The starting design is an 88-residue minibinder that lays a short strand along an exposed strand of its target, a DUF3846 domain-containing protein from Actinomycetes, and rests its second helix on the neighbouring surface.

Target: MANAILITPTGDVTEEQVNGLEDFQQHVGGYVEALSSDDGDHTIWLNEEGKIAGLPVNSKGHRIVHELTILAPDDVIVGPVLITGDLADDGETYLPPTKALRERLGLDD

Starting design: SNFFGIPLGVKRIRMYGAEEVVEEKGRASRELDELLERYRREGIEKADRKALAVAAALLAEVAKKMGDEEIAEMVEKIREFLKWAESQ

In silico complex, binder last:
Amino acid sequence: MANAILITPTGDVTEEQVNGLEDFQQHVGGYVEALSSDDGDHTIWLNEEGKIAGLPVNSKGHRIVHELTILAPDDVIVGPVLITGDLADDGETYLPPTKALRERLGLDD
Amino acid sequence: SNFFGIPLGVKRIRMYGAEEVVEEKGRASRELDELLERYRREGIEKADRKALAVAAALLAEVAKKMGDEEIAEMVEKIREFLKWAESQ
């Protein structure tokens, strides 16, 4: 069952099943940087070295990330953007993204 | 003032690969003790509590994969701190 949304720099939006650190790193293409959304409903996973590596700007991902959490206005989001829900109470697994986010991105089921 | 990339007041976590985490564990453990002491003294915001919870989850994976008891002890320290912080 998918528990994540991937937004690529080309604007593709897909659902993914991720199971821990290696999967996060694989989807973002390197070491990870994790951000919590301001309302606490999501964790955002980015390539920690994406700007140094010159990864492409992710226009759709940038808009979504800045909607989910307050960052400096000039903090441009580059590379793949992977979004899970919050860390579950077990402290080990991540909830899926909310229905609202899925609808925002056109991912109805 | 980073613990595996947890900058103060920014709610961000950066995590390297499992082998790098094991290589840096001694430094990381000392930095964790300093970080948790400061949070106890100054308080901790909700976003930083969530960042620590994610860091603990990722470190727990590394501890399990690498069989590293020192990293497992760091996870326990974080989780005990978070339990304390929740009760404040």

Binder Ile13 and Met15 pair their backbones with target Ala34 and Val32, while binder Val54 and Leu58 cover target Trp45. Several binder lysines and arginines meet the surrounding acidic side chains. All structures and binding outcomes here are computed, not measured.

Each variant edits the best binder so far, the parent, and its edits carry forward only if the prediction improves.

Grafting glutamate in place of Lys50 and asparagine in place of Arg79 onto the parent loosens its predicted grip. A salt bridge to target Asp86 becomes a meeting of like charges, and a hydrogen bond to the backbone of target Gly91 disappears. Either could contribute.

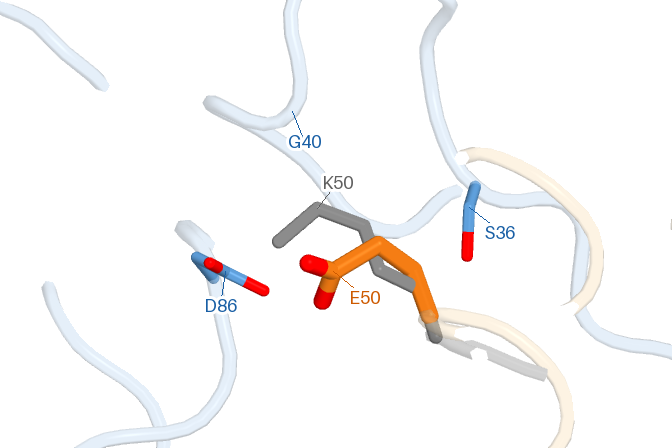
Glutamate (orange) in place of binder Lys50 (gray), with target Ser36, Gly40 and Asp86 (blue). In every panel, a dashed line is a polar contact in that particular model; the text follows the consensus of the predictions, so the two can differ.

With glutamine in place of Arg14 and arginine in place of Lys46, the binder is predicted to bind about as well as before. Gln14 loses the salt bridge to target Glu33 but still lies against it, while Arg46 hydrogen-bonds to the backbone of target Asp38. The bridge may be dispensable, or its loss offset.

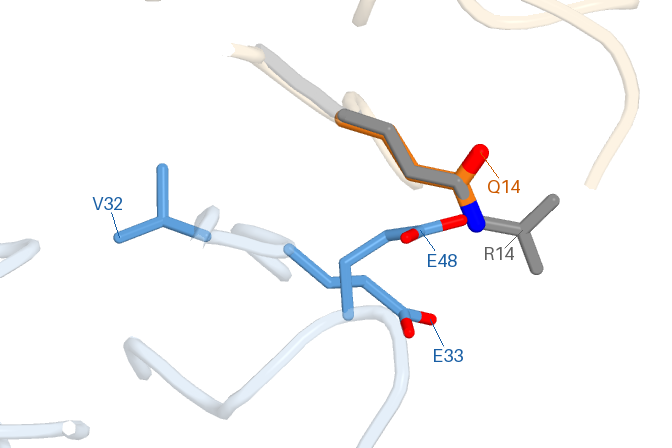
Glutamine in place of Arg14, with target Glu33 and Glu48.

The variant with tryptophan in place of Arg14 and tyrosine in place of Leu58 is a weaker predicted binder. Trp14 trades the salt bridge to target Glu33 for a hydrogen bond. Tyr58 keeps target Leu21 but loses Phe24 and Trp45, suggesting that a polar-tipped ring fits this hydrophobic patch less well than leucine.

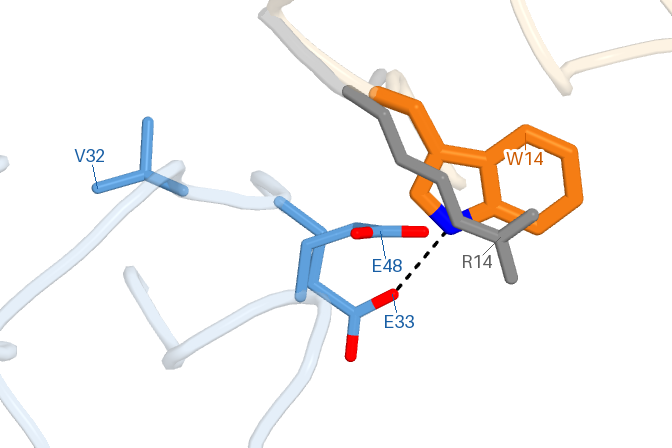
Tryptophan in place of Arg14, with target Glu33 and Glu48.

Given arginine in place of Val10 and valine in place of Ile13, predicted binding rises, and this becomes the parent. Position 10 has no stable target contact before or after, and Val13 keeps the backbone pairing with target Ala34. Binder Ala51 gains a backbone hydrogen bond to target Ser36, but the edited residues' own contacts don't explain the improvement.

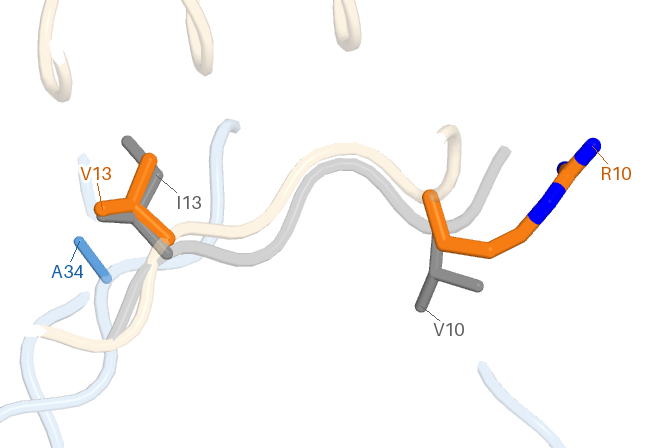
Arginine in place of Val10 and valine in place of Ile13, with target Ala34.

After putting arginine in place of Lys46 and proline in place of Ala47, predicted affinity is about the same. Position 46 moves its hydrogen bond from the backbone of target Asp39 to that of Asp38, and proline gives up only alanine's glancing contact with that loop.

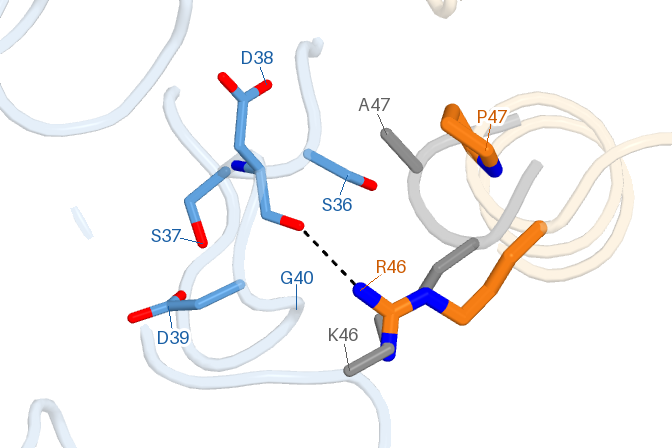
Arginine in place of Lys46 and proline in place of Ala47, with target Ser36 through Gly40.

Introducing phenylalanine in place of Glu20 and histidine in place of Ala51 loosens the modelled grip. Phe20 loses the hydrogen bond to target Tyr31. His51 adds contacts with target Leu35 and Ser36, but binder Lys11 loses bonds to the backbone of target Ser36 and Ile70, so the larger ring may crowd its neighbours.

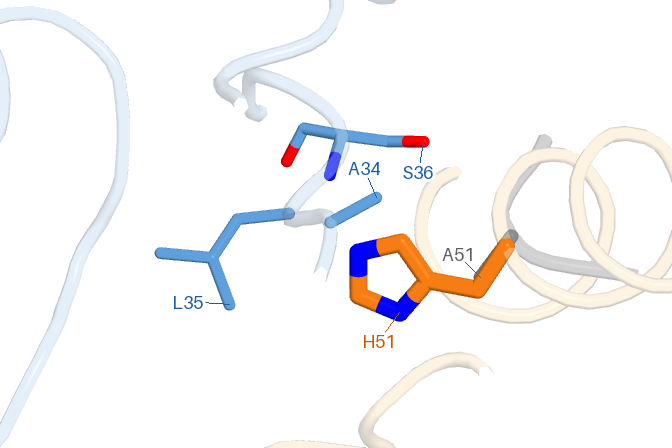
Histidine in place of Ala51, with target Ala34, Leu35 and Ser36.

As for isoleucine in place of Val13 and leucine in place of Ala60, predicted binding ends up much as before. Ile13 keeps the strand pairing and adds packing against target Ala34, while binder Leu60 and Lys64 both reach target Glu92. Extra contacts need not bring a net gain.

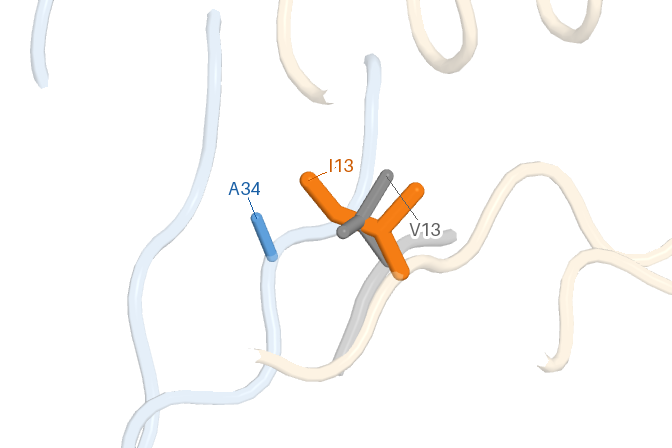
Isoleucine in place of Val13, with target Ala34.

With asparagine in place of Ala47 and isoleucine in place of Ala53, the variant is a weaker predicted binder. Both positions still only graze the target. The cost may be indirect, since binder Lys11 loses its backbone pairing with target Ser36, and binder Lys50 shifts its packing from target Gly40 and Asp86 to Ser36.

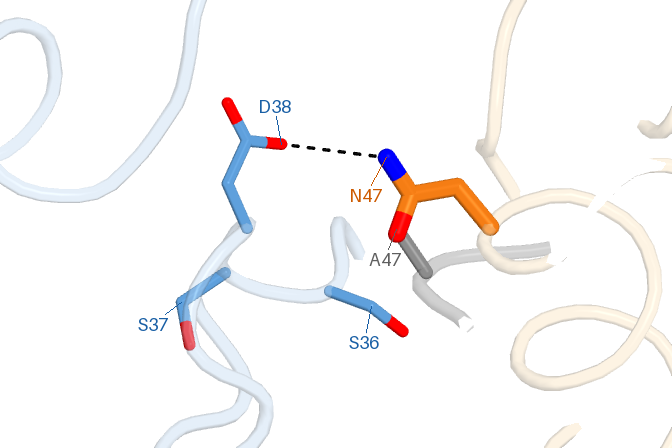
Asparagine in place of Ala47, with target Ser36, Ser37 and Asp38.

Predicted binding drops sharply given histidine in place of Arg14 and phenylalanine in place of Val54. The parent's Arg14 bridges target Glu33 and Glu48, and its Val54 sits against target Trp45. The variant cannot be placed reliably, so lost charge and excess bulk are only possible explanations.

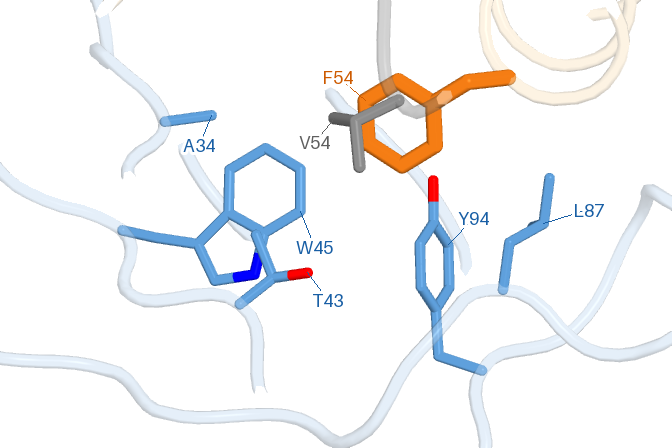
Phenylalanine in place of Val54, with target Thr43, Trp45, Leu87 and Tyr94.

With serine in place of Lys11 and tyrosine in place of Ala51, computed affinity is lower. Serine retains none of lysine's links to target Ser36, Asp38, Thr69 and Ile70. Tyr51 leans on target Leu35 and Ser36, much as histidine did, and the two edits' effects cannot be separated.

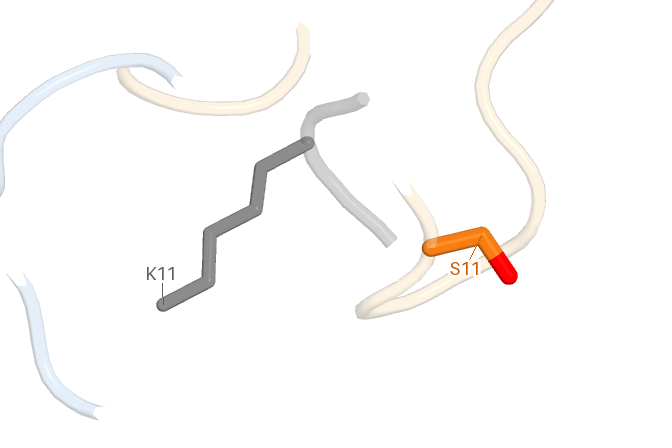
Serine in place of Lys11, with the old binder laid onto the new pose and no target residue near enough to draw.

Grafting in isoleucine in place of Leu58 and histidine in place of Glu61 greatly loosens the predicted grip. Ile58 no longer reaches target Phe24. His61 hydrogen-bonds to target Glu22 but gives up the packing and backbone bond at target Leu21, which binder Met15 also stops touching. This target helix seems sensitive to side-chain shape.

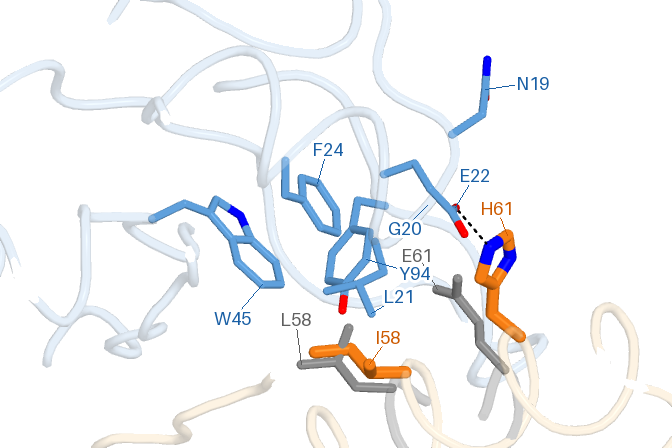
Isoleucine in place of Leu58 and histidine in place of Glu61, with target Leu21, Glu22, Phe24 and Trp45.

With phenylalanine in place of Tyr16 and isoleucine in place of Val54, the binder is expected to bind about as well as before. Phe16 still rests on target Tyr31, suggesting that the hydroxyl is optional. Ile54 only brushes target Trp45 and its neighbours, yet appears tolerated.

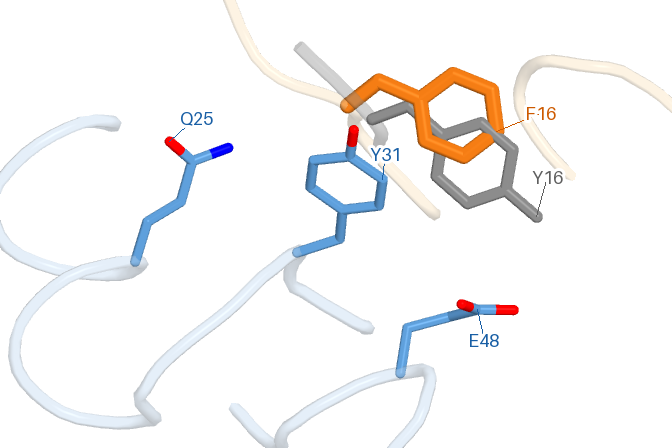
Phenylalanine in place of Tyr16, with target Gln25, Tyr31 and Glu48.

The variant carrying leucine in place of Glu61 and valine in place of Arg79 is a far weaker predicted binder. No trustworthy bound arrangement emerges. Neither new side chain can form the parent's hydrogen bonds to the backbone of target Leu21 and Gly91, a plausible reason.

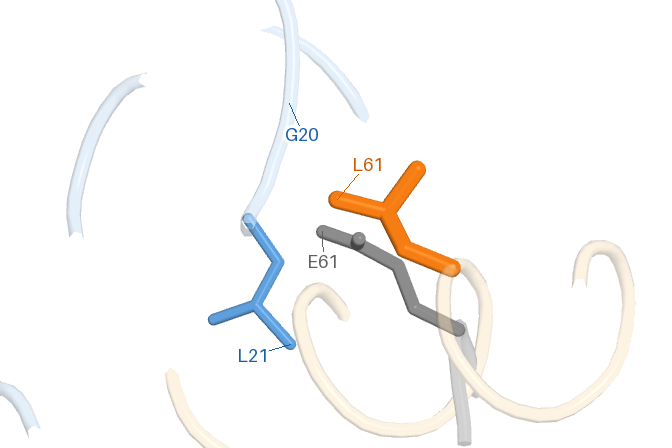
Leucine in place of Glu61, with target Gly20 and Leu21.

Given tyrosine in place of both Lys11 and Val54, modelled binding drops steeply. Tyr11 swaps lysine's polar network for packing against target Ser36. Tyr54 makes new bonds to target Thr43, Asp86 and Leu87, but binder Lys50 and Ala51 lose contacts, as though the ring displaces that part of the helix.

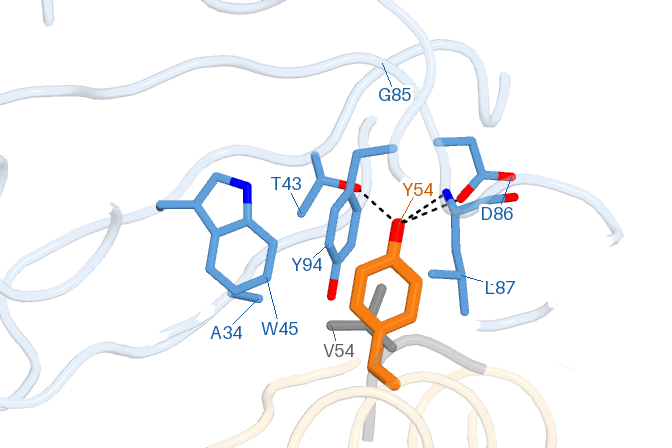
Tyrosine in place of Val54, with target Thr43, Trp45, Asp86, Leu87 and Tyr94.

After putting histidine in place of Val13 and tyrosine in place of Met15, expected affinity is lower. Both keep their strand pairing, but position 15 leaves target Leu21 for Val32, Ala34 and Trp45. Binder Lys11 and Ala51 lose bonds to target Ser36, perhaps because the rings alter how the strand sits.

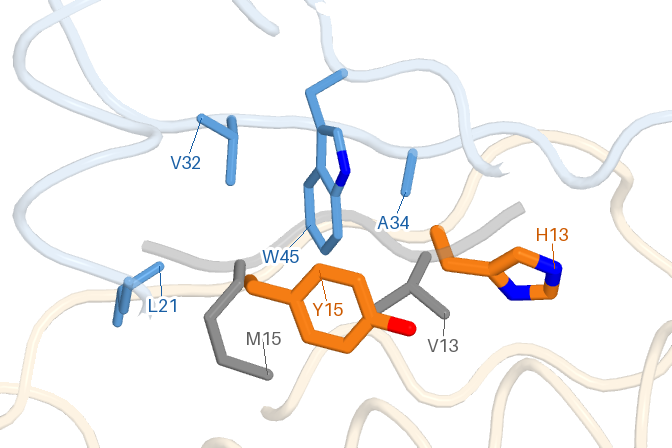
Histidine in place of Val13 and tyrosine in place of Met15, with target Leu21, Val32, Ala34 and Trp45.

Introducing phenylalanine in place of Tyr16 and glutamate in place of Val54 greatly weakens the predicted grip. The complex is too uncertain to read contacts from. Because Phe16 was tolerated alongside Ile54, the likely cause is Glu54, which puts a charge where valine covered target Trp45.

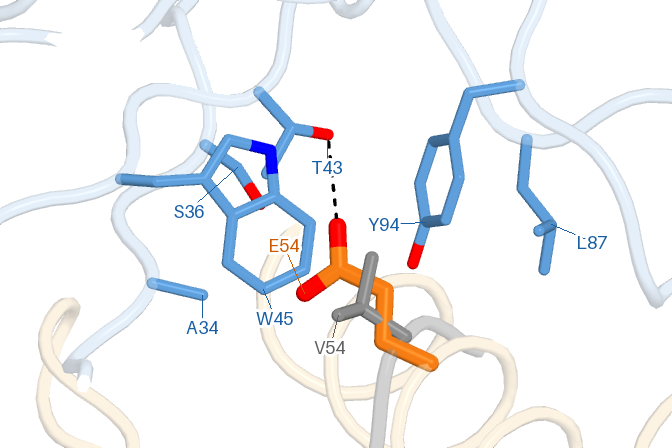
Glutamate in place of Val54, with target Thr43, Trp45, Leu87 and Tyr94.

As for valine in place of Arg12 and threonine in place of Lys50, predicted binding ends up worse. Val12 preserves packing but loses salt bridges to target Glu33 and Asp75, and Thr50 loses the one to target Asp86. Long, positive side chains probably suit these acidic sites better.

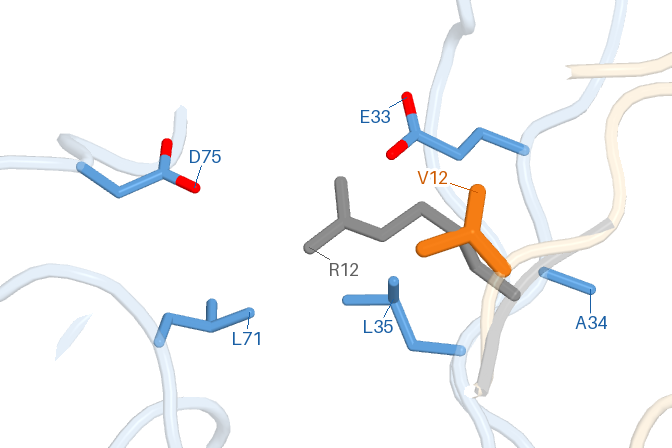
Valine in place of Arg12, with target Glu33, Leu35 and Asp75.

With lysine in place of Arg40 and serine in place of Ala51, the variant is a stronger predicted binder and becomes the parent. Position 40 has no lasting target contact either way, and Ser51 keeps alanine's backbone bond to target Ser36. A small hydroxyl may suit that polar spot, though these unchanged contacts don't explain the gain.

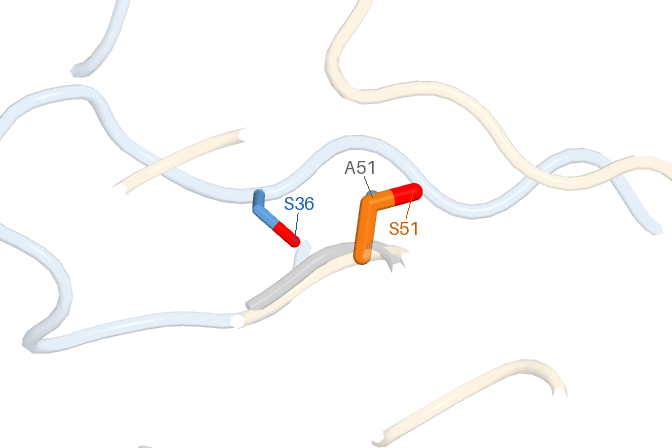
Serine in place of Ala51, with target Ser36.

Given leucine in place of Lys11 and lysine in place of Glu76, predicted binding rises, and both edits are kept. Leu11 gives up lysine's polar network and merely skims target Ala34 and Leu35, while position 76 still has no stable partner. Binder Arg79 loses its bond to target Gly91. However, binder Arg10 now bridges to target Asp38 and lies against target Ile70, and binder Leu8 meets target Ala72. A rearranged loop may more than repay the losses.

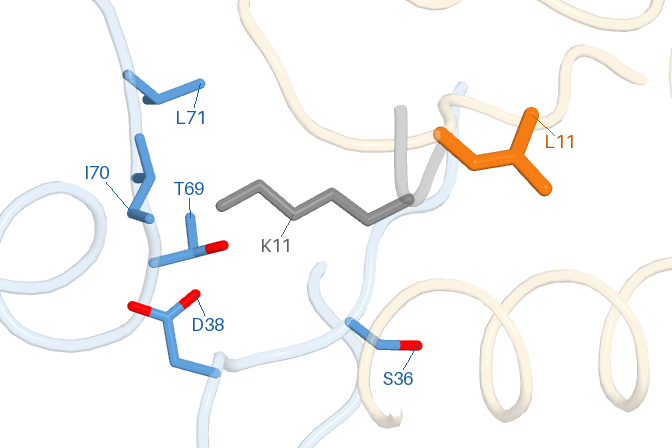
Leucine in place of Lys11, with target Ser36, Asp38, Thr69 and Ile70.

That variant is the best overall, carrying Arg10, Leu11, Val13, Lys40, Ser51 and Lys76. It is predicted to bind far better than the start, with a confidently modelled interface in which the Ser51 side chain also hydrogen-bonds to target Ser36.

Final design: SNFFGIPLGRLRVRMYGAEEVVEEKGRASRELDELLERYKREGIEKADRKSLAVAAALLAEVAKKMGDEEIAEMVKKIREFLKWAESQ

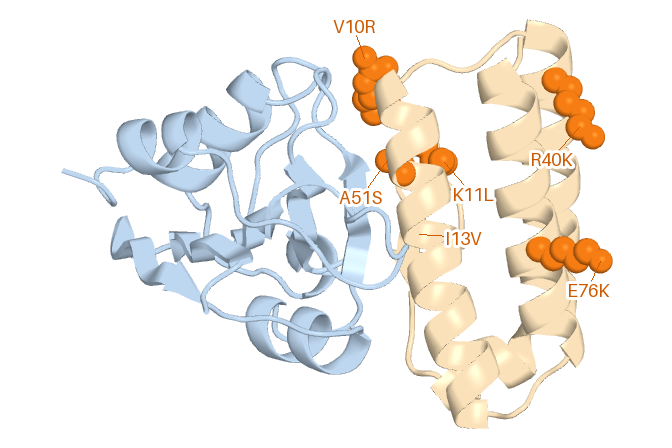
The final complex, with the target pale blue, the binder pale orange and side chains that differ from the start as orange spheres.

Against this target, the predictions favor a binder strand paired with target Ala34 and Val32 through positions 13 and 15, with valine or isoleucine at 13, methionine at 15 and an aromatic ring at 16 against target Tyr31. On the helix, they favor a modest aliphatic residue at 54 over target Trp45, leucine at 58 reaching target Leu21 and Phe24, glutamate at 61 for the backbone of target Leu21, and a small residue such as serine at 51.

Around that core, they favor positive side chains at binder positions 10, 12 and 50, facing target Asp38, Glu33, Asp75 and Asp86. The charge at 14 looks less essential, and lysine at 11 seems replaceable when Arg10 takes over its salt bridge. Since the edits come in pairs, individual preferences remain inferences, but the predictions argue against rings at 51, 54 or 58, acids at 50 or 54, and giving up Glu61.